The target is the J domain of the co-chaperone protein HscB homolog from Neisseria meningitidis serogroup C / serotype 2a. The site is mostly helical, with some loop residues, and mixes hydrophobic side chains with polar and charged ones.

Target sequence: QYFTLFRIEPAFDIDTENLEQTYRALAARFHPDKFASASAFEQKQAVMMSSTINDAYRTLKNPIDRAAYLLKT

Starting binder, a nanobody: EVQLVESGGGLVQPGGSLRLSCAASGRISDILYMAWYRQAPGKGRELVAGIILGSPPSYADSVKGRFTISRDNAKNTLYLQMNSLRPEDTAVYYCVAFALVRPRGSGLLGEYNEYWGQGTLVTVSS

The two are predicted to dock like this:
């Protein structure tokens, strides 16, 4: 699922420019600043989304972690 | 090409129950989150409950213990079980999905979009 989050086909070699571009768009969409006047509940949801996006990005950006993720899935 | 269709709204007495459904259709590759929002007459929209990929469901304090959100991945359907309904739960309830849709063209990247249903009215009144 991490690959589809970033609009990438699962593979050991990936389009890292697309990964970076998609990460920036998702991170901006769910950045805490966008939810400053939202309810506490909505702010917590945004934090959880950001955490998920960051974890997926870190995993796929590193070729070793990406390979481990591919093999596990 | 994604469509969200809500159903299950209606008129119910205080203390009653309703189950809302939201069927998602189209060429969906992945859904990052689905949620229920509601909008009472003359008020802004508020987030009621949500499901984020990889996380347990979460709820607004005003509905905790009374509402249960769930998703049937096989049917691409989101549910909201609403128990112990109160007049203040009266609102139009909207299903929302943030989803990746694969384009028709080969070699094109999919696109994330936020999709909203048309809403289903819940009225809690004696």
């Amino acid at each position: 699922q991490y690959f589809t989050l970033f609009r990438i086909e699962p593979a050991f070699d990936i389009d890292t420019e697309n990964l970076e571009q998609t990460y920036r768009a998702l991170a901006a969409r769910f950045h805490p600043d966008k939810f400053a006047s939202a309810s506490a509940f909505e702010q917590k949801q945004a934090v959880m989304m950001s955490s998920t996006i960051n974890d997926a990005y870190r995993t796929l950006k590193n070729p070793i972690d990406r390979a481990a993720y591919l093999l596990k899935t | 090409e994604v469509q969200l269709v809500e159903s299950g709204g209606g008129l119910v007495q205080p203390g009653g129950s309703l189950r809302l459904s939201c069927a998602a259709s189209g060429r969906i590759s992945d859904i990052l989150y689905m949620a229920w929002y509601r909008q009472a007459p003359g008020k802004g929209r508020e987030l009621v409950a949500g499901i984020i990929l990889g996380s347990p469901p979460s709820y607004a304090d005003s509905v905790k213990g009374r509402f249960t959100i769930s998703r049937d991945n096989a049917k691409n359907t989101l549910y909201l079980q609403m128990n112990s309904l109160r007049p203040e739960d009266t609102a139009v309830y909207y299903c929302v999905a943030f989803a990746l849709v694969r384009p028709r063209g080969s070699g094109l990247l999919g696109e994330y979009n936020e999709y909203w249903g048309q809403g289903t009215l819940v009225t809690v009144s004696s």

All structures and outcomes here are computed predictions, and none has been measured. Residues are numbered sequentially along each chain, not by an antibody scheme. Each variant is made from and compared with the parent, the best design up to that point.

## Leu109Asn

Leu109 in the binder's CDR3 rests against target Asn18. What happens when it becomes a polar asparagine?

The change is predicted to be tolerated, with no real gain, so the parent stays. Asn109 makes no lasting contact with the target, which suggests that touching Asn18 is worth little.

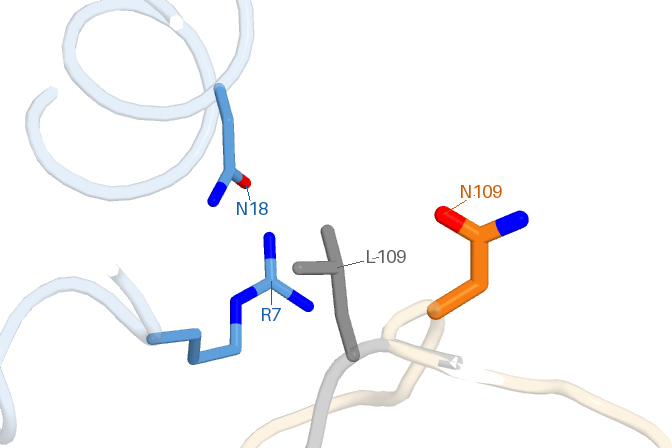
Leu109Asn, with the old side chain in gray, the new one in orange, and target Arg7 and Asn18 in blue. Dashes in these pictures mark polar contacts in a single prediction; some don't hold up in repeat predictions, and the text doesn't count them.

## Tyr33Ala

Tyr33 in CDR1 lies against target Phe30 and Met49. How does alanine fare in its place?

Computed binding goes down, and the change is dropped. The variant cannot be placed reliably on the target, so its contacts are unknown. A methyl group probably covers too little of this hydrophobic surface.

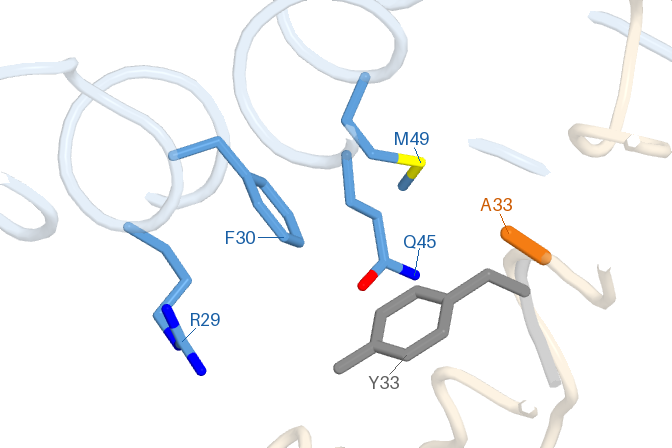
Tyr33Ala with target Arg29, Phe30, Gln45 and Met49.

## Leu109Gln

Glutamine is a longer amide than asparagine. What does it do in place of binder Leu109, which touches target Asn18?

It is predicted to be harmless but no better, and the parent is kept. Gln109 finds no steady partner, and binder Leu32 loses contact with target Met49, apparently at little cost.

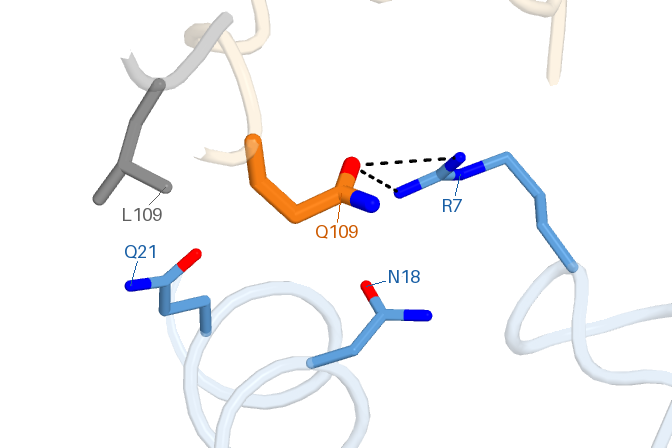
Leu109Gln with target Arg7, Asn18 and Gln21, the old binder overlaid on the new pose.

## Tyr112Trp

Tyr112 in CDR3 hydrogen-bonds to the backbone of target Leu5 and sits against Leu5 and Leu26. What follows from putting tryptophan here?

The variant outperforms the parent in silico by a wide margin and replaces it. Trp112 keeps those interactions and also reaches target Arg7. The larger indole probably covers the leucines more fully while still supplying a hydrogen-bond donor.

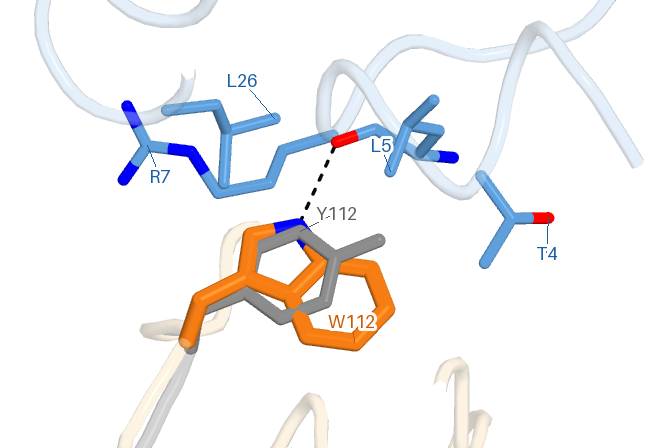
Tyr112Trp with target Thr4, Leu5, Arg7 and Leu26.

## Phe98Ile

In this parent, Phe98 in CDR3 meets target Leu26, Arg29 and Phe30. How does isoleucine, also hydrophobic, compare?

It is strongly disfavored by the calculation, so Phe98 stays. No dependable pose emerges. A plausible reason is that a smaller, branched side chain cannot span this helical surface as a flat ring does.

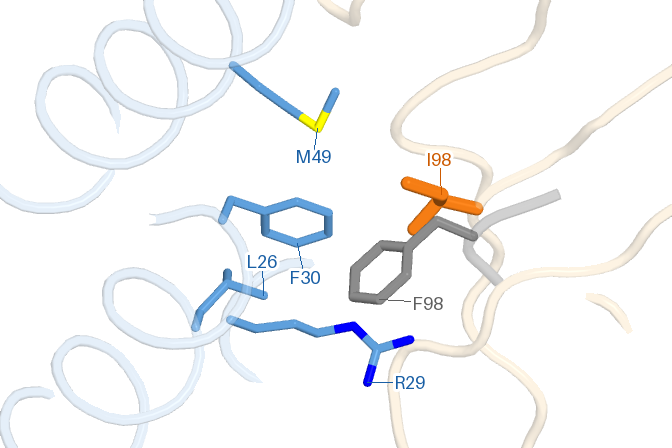
Phe98Ile with target Leu26, Arg29, Phe30 and Met49.

## Ser58Phe

Ser58 in CDR2 touches target Phe41 and hydrogen-bonds to Gln45. What is the effect of phenylalanine here?

Computed binding goes down sharply, and serine is retained. Phe58 touches both residues but lacks the hydrogen bond. In the binder's framework, Tyr37 loses its hydrogen bond and packing with target Glu42, and Leu47 loses target Gln45. The bulky ring seems to disturb the neighboring interface.

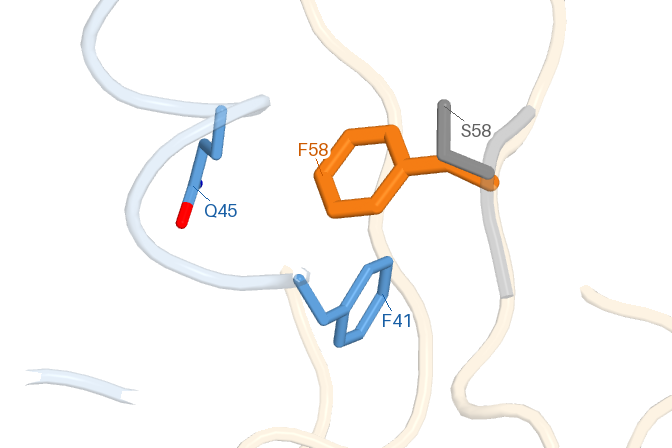
Ser58Phe with target Phe41 and Gln45.

## Gly110Asp + Trp112Leu

In CDR3, the backbone of Gly110 hydrogen-bonds to target Arg7, while Trp112 bonds to the target's Leu5 backbone and touches Leu5, Arg7 and Leu26. What if they become aspartate and leucine?

The pair is predicted to be very damaging and is discarded. The modelled complex is too uncertain to give contacts. Leucine lacks the indole's breadth and donor group, a likely cost, but the two effects cannot be separated.

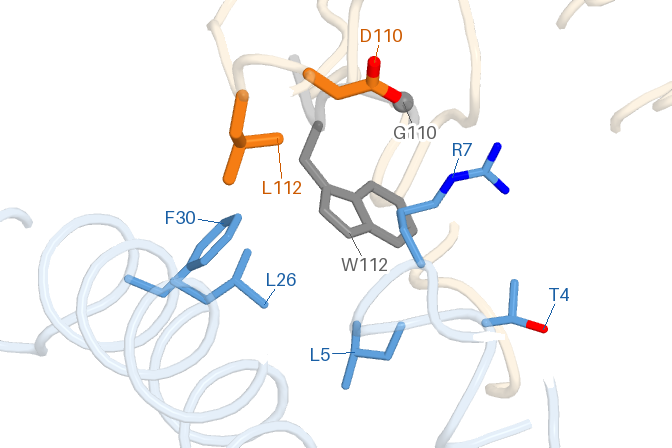
Gly110Asp + Trp112Leu with target Thr4, Leu5, Arg7, Leu26 and Phe30.

## Ser55Lys + Glu114Asp

Ser55 in CDR2 only grazes target Met48, and Glu114 in CDR3 forms a salt bridge with target Arg29. What comes of lengthening the first to lysine and shortening the second to aspartate?

Computed binding goes up, and both changes enter the parent. Lys55 lies against Met48, probably through its hydrocarbon stem, and Asp114 keeps the salt bridge with a less flexible side chain. Either change, or both, could be responsible.

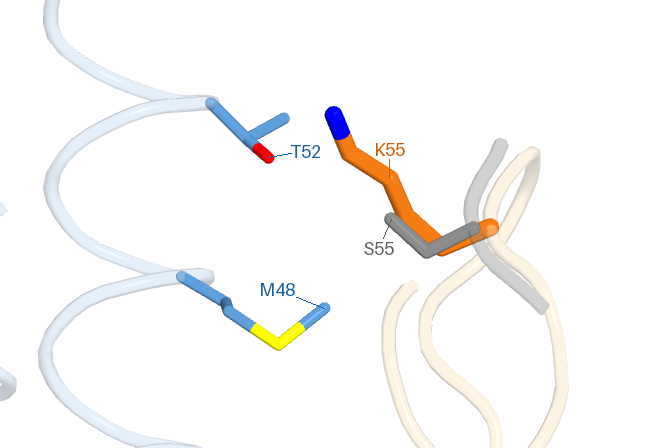
Ser55Lys with target Met48 and Thr52.

## Leu109Gly

Binder Leu109 now rests on target Arg7 and Ile8. Does replacing it with glycine matter?

The change is predicted to be harmful, and leucine stays. Gly109 hardly reaches target Arg7, and binder Trp112 also loses that contact. Since two amides are tolerated here in an earlier parent, the cost may come from having no side chain at all, which could loosen the loop.

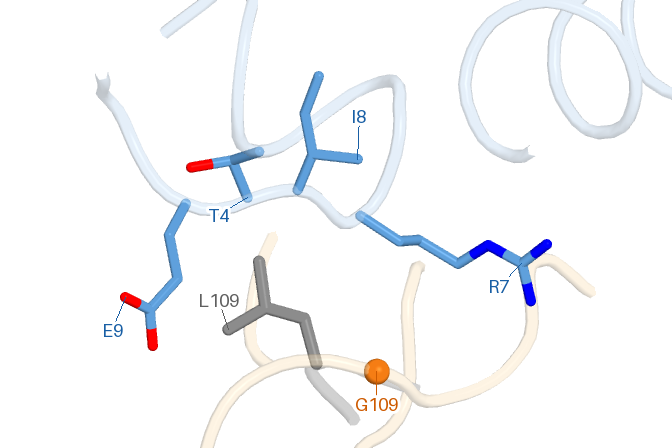
Leu109Gly with target Thr4, Arg7, Ile8 and Glu9.

## Tyr33Glu + Gly110Asp

Binder Tyr33 now touches target Met49, and binder Gly110 has its backbone hydrogen bond to target Arg7. How do acidic residues fare at both positions?

This variant underperforms in silico and is set aside. Both contacts survive, but binder Leu109 and Trp112 no longer lie against Arg7. A charge beside methionine may be unfavorable, or aspartate may reshape CDR3. Neither change can be blamed alone.

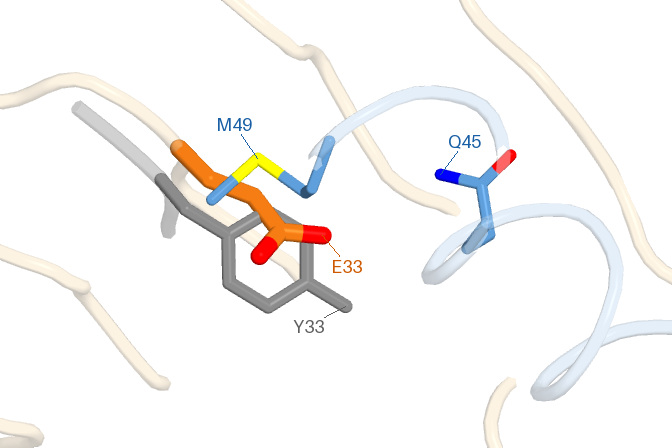
Tyr33Glu with target Gln45 and Met49.

## Trp112Val

Binder Trp112 contacts target Leu5, Arg7 and Leu26 and hydrogen-bonds to the Leu5 backbone. What does valine do here?

It is predicted to be highly damaging, so tryptophan remains. The pose shifts, leaving Val112 against target Leu26, Arg29 and Phe30 without the hydrogen bond. Binder Leu100 gains target Thr22, but binder Asp30, Leu32 and Lys55 lose target Thr4, Met49 and Met48, respectively. A large ring with a donor appears to help position the whole nanobody.

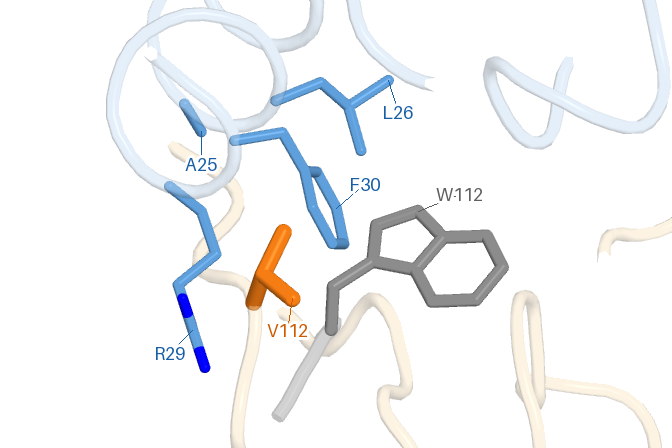
Trp112Val with target Ala25, Leu26, Arg29 and Phe30, the old binder overlaid on the new pose.

## Leu100Phe

Leu100 in CDR3 sits against target Thr4 and Arg7. How does the larger phenylalanine compare?

The calculation strongly disfavors it, and the parent is unchanged. Phe100 touches the same residues, while binder Asp30 loses target Thr4. Crowding is possible, but the contacts do not explain so large a drop.

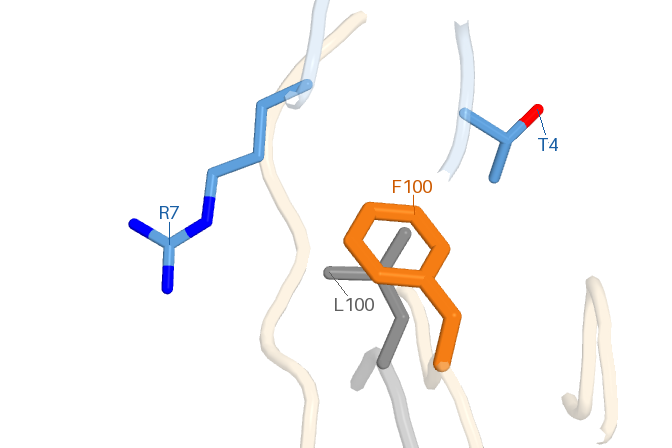
Leu100Phe with target Thr4 and Arg7.

## Ser58His + Phe98Ser

Binder Ser58 touches target Phe41 and hydrogen-bonds to Gln45, while binder Phe98 covers target Leu26, Arg29 and Phe30. What results from histidine at the first and serine at the second?

Computed binding goes down steeply, and neither change is kept. His58 preserves the hydrogen bond and touches target Phe41, Gln45 and Met48, but Ser98 reaches only Phe30. Binder Leu32 gains target Phe30, and binder Tyr33 and Ile52 gain Gln45, while binder Tyr37 and Trp112 lose packing with target Glu42 and Arg7, respectively. Removing the ring at 98 and adding bulk at 58 may both contribute, as the earlier single changes suggest.

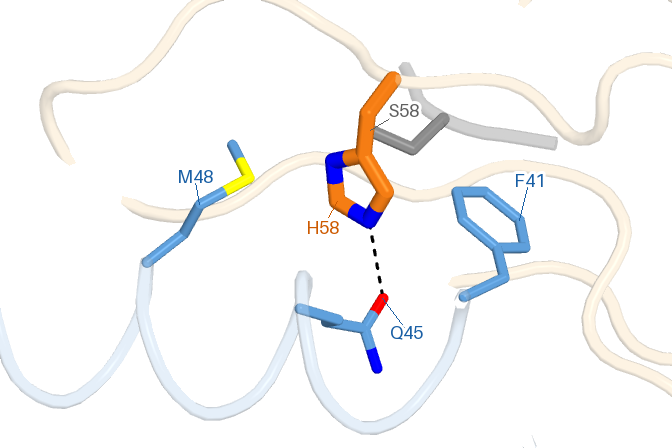
Ser58His with target Phe41, Gln45 and Met48.

## Asp30Leu

Asp30 in CDR1 touches target Thr4, though without the hydrogen bond it has in the starting design. What happens with a nonpolar leucine?

The change is predicted to be advantageous, and this variant becomes the parent. Leu30 contacts both Thr4 and Leu5 of the target, although binder Trp112 loses target Arg7. Leucine probably suits this partly hydrophobic spot better than a carboxylate, which is costly to shield from water.

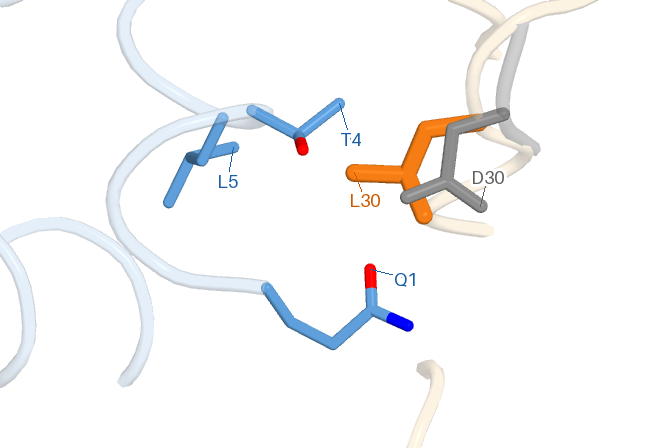
Asp30Leu with target Gln1, Thr4 and Leu5.

## Ile52Asn

Ile52 in CDR2 lies against target Met48 and Met49. How does asparagine fare there?

It underperforms in silico, so isoleucine stays. Asn52 gains a hydrogen bond to target Gln45 and keeps Met49 but loses Met48. The new bond apparently does not repay the lost hydrophobic packing.

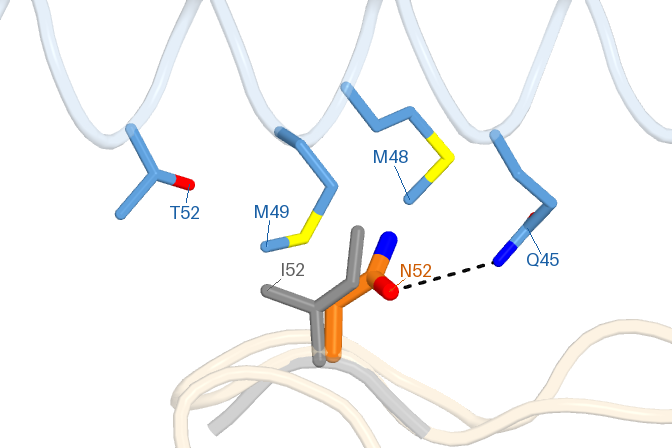
Ile52Asn with target Gln45, Met48, Met49 and Thr52.

## Tyr33Phe + Leu108Arg

Binder Tyr33 touches target Met49, and Leu108 in CDR3 touches target Glu9. What if they become phenylalanine and arginine?

Computed binding is about level, and the parent is retained. Phe33 keeps Met49, Arg108 forms no steady contact despite the acidic Glu9, and binder Leu109 gains target Ile8. The tyrosine hydroxyl looks dispensable, though the two changes could offset each other.

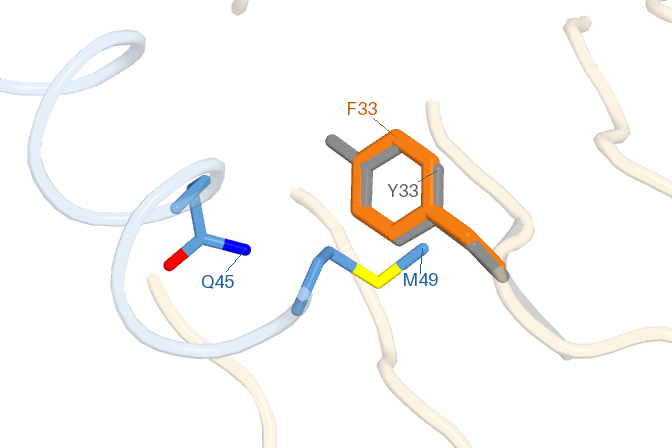
Tyr33Phe with target Gln45 and Met49.

## Tyr33Ile

The ring of binder Tyr33 rests on target Met49. What is the effect of an aliphatic isoleucine?

The change is disfavored by the calculation and is not adopted. Ile33 touches both Phe30 and Met49 of the target, so contacts alone do not explain the loss. Taken together, the variants at this position suggest a preference for an aromatic ring.

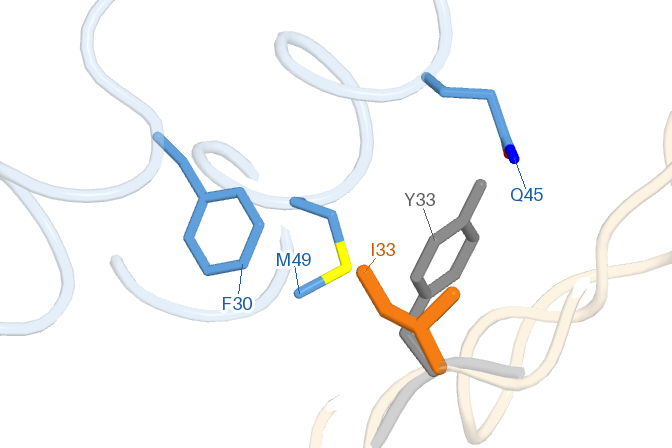
Tyr33Ile with target Phe30, Gln45 and Met49.

## What the predictions favor

The best design carries Asp30Leu + Ser55Lys + Tyr112Trp + Glu114Asp. It far outperforms the starting design in silico, and its interface is modelled with confidence.

Its sequence: EVQLVESGGGLVQPGGSLRLSCAASGRISLILYMAWYRQAPGKGRELVAGIILGKPPSYADSVKGRFTISRDNAKNTLYLQMNSLRPEDTAVYYCVAFALVRPRGSGLLGEWNDYWGQGTLVTVSS

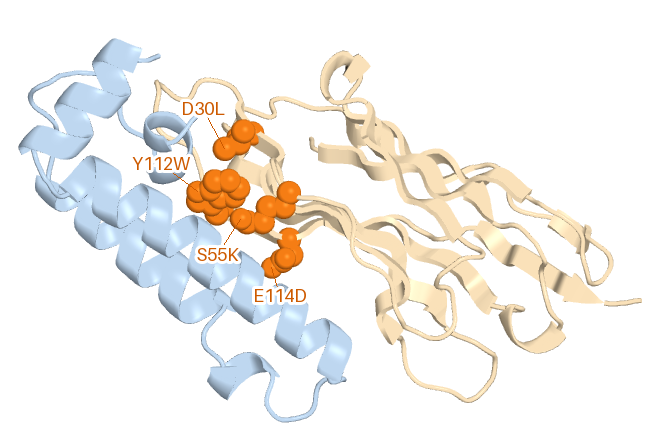
The whole final complex, with the target pale blue, the binder pale orange and the side chains that differ from the start as orange spheres.

The predictions favor aromatic binder residues over the target's hydrophobic surface. At 112 they prefer tryptophan, which covers target Leu5 and Leu26 and hydrogen-bonds to the Leu5 backbone. At 98 they prefer phenylalanine, across target Leu26, Arg29 and Phe30, and at 33 tyrosine, or probably phenylalanine, against target Met49.

Around these rings, they favor binder Leu30 beside target Thr4 and Leu5, binder Ile52 on the two methionines, and a small, hydrogen-bonding Ser58 facing target Gln45. Binder Lys55 and Asp114 are favored as a pair, meeting target Met48 and Arg29. Framework Tyr37, Leu47 and Ala60 complete the modelled interface around target Phe41, Glu42 and Gln45, but no variant tests them.

In the binder, the calculations argue against small or aliphatic replacements for the three rings, phenylalanine at 58 or 100, asparagine at 52, and glycine at the otherwise permissive 109. They appear to reward side chains that fit without disturbing their neighbors, and an added contact alone does not ensure better predicted binding.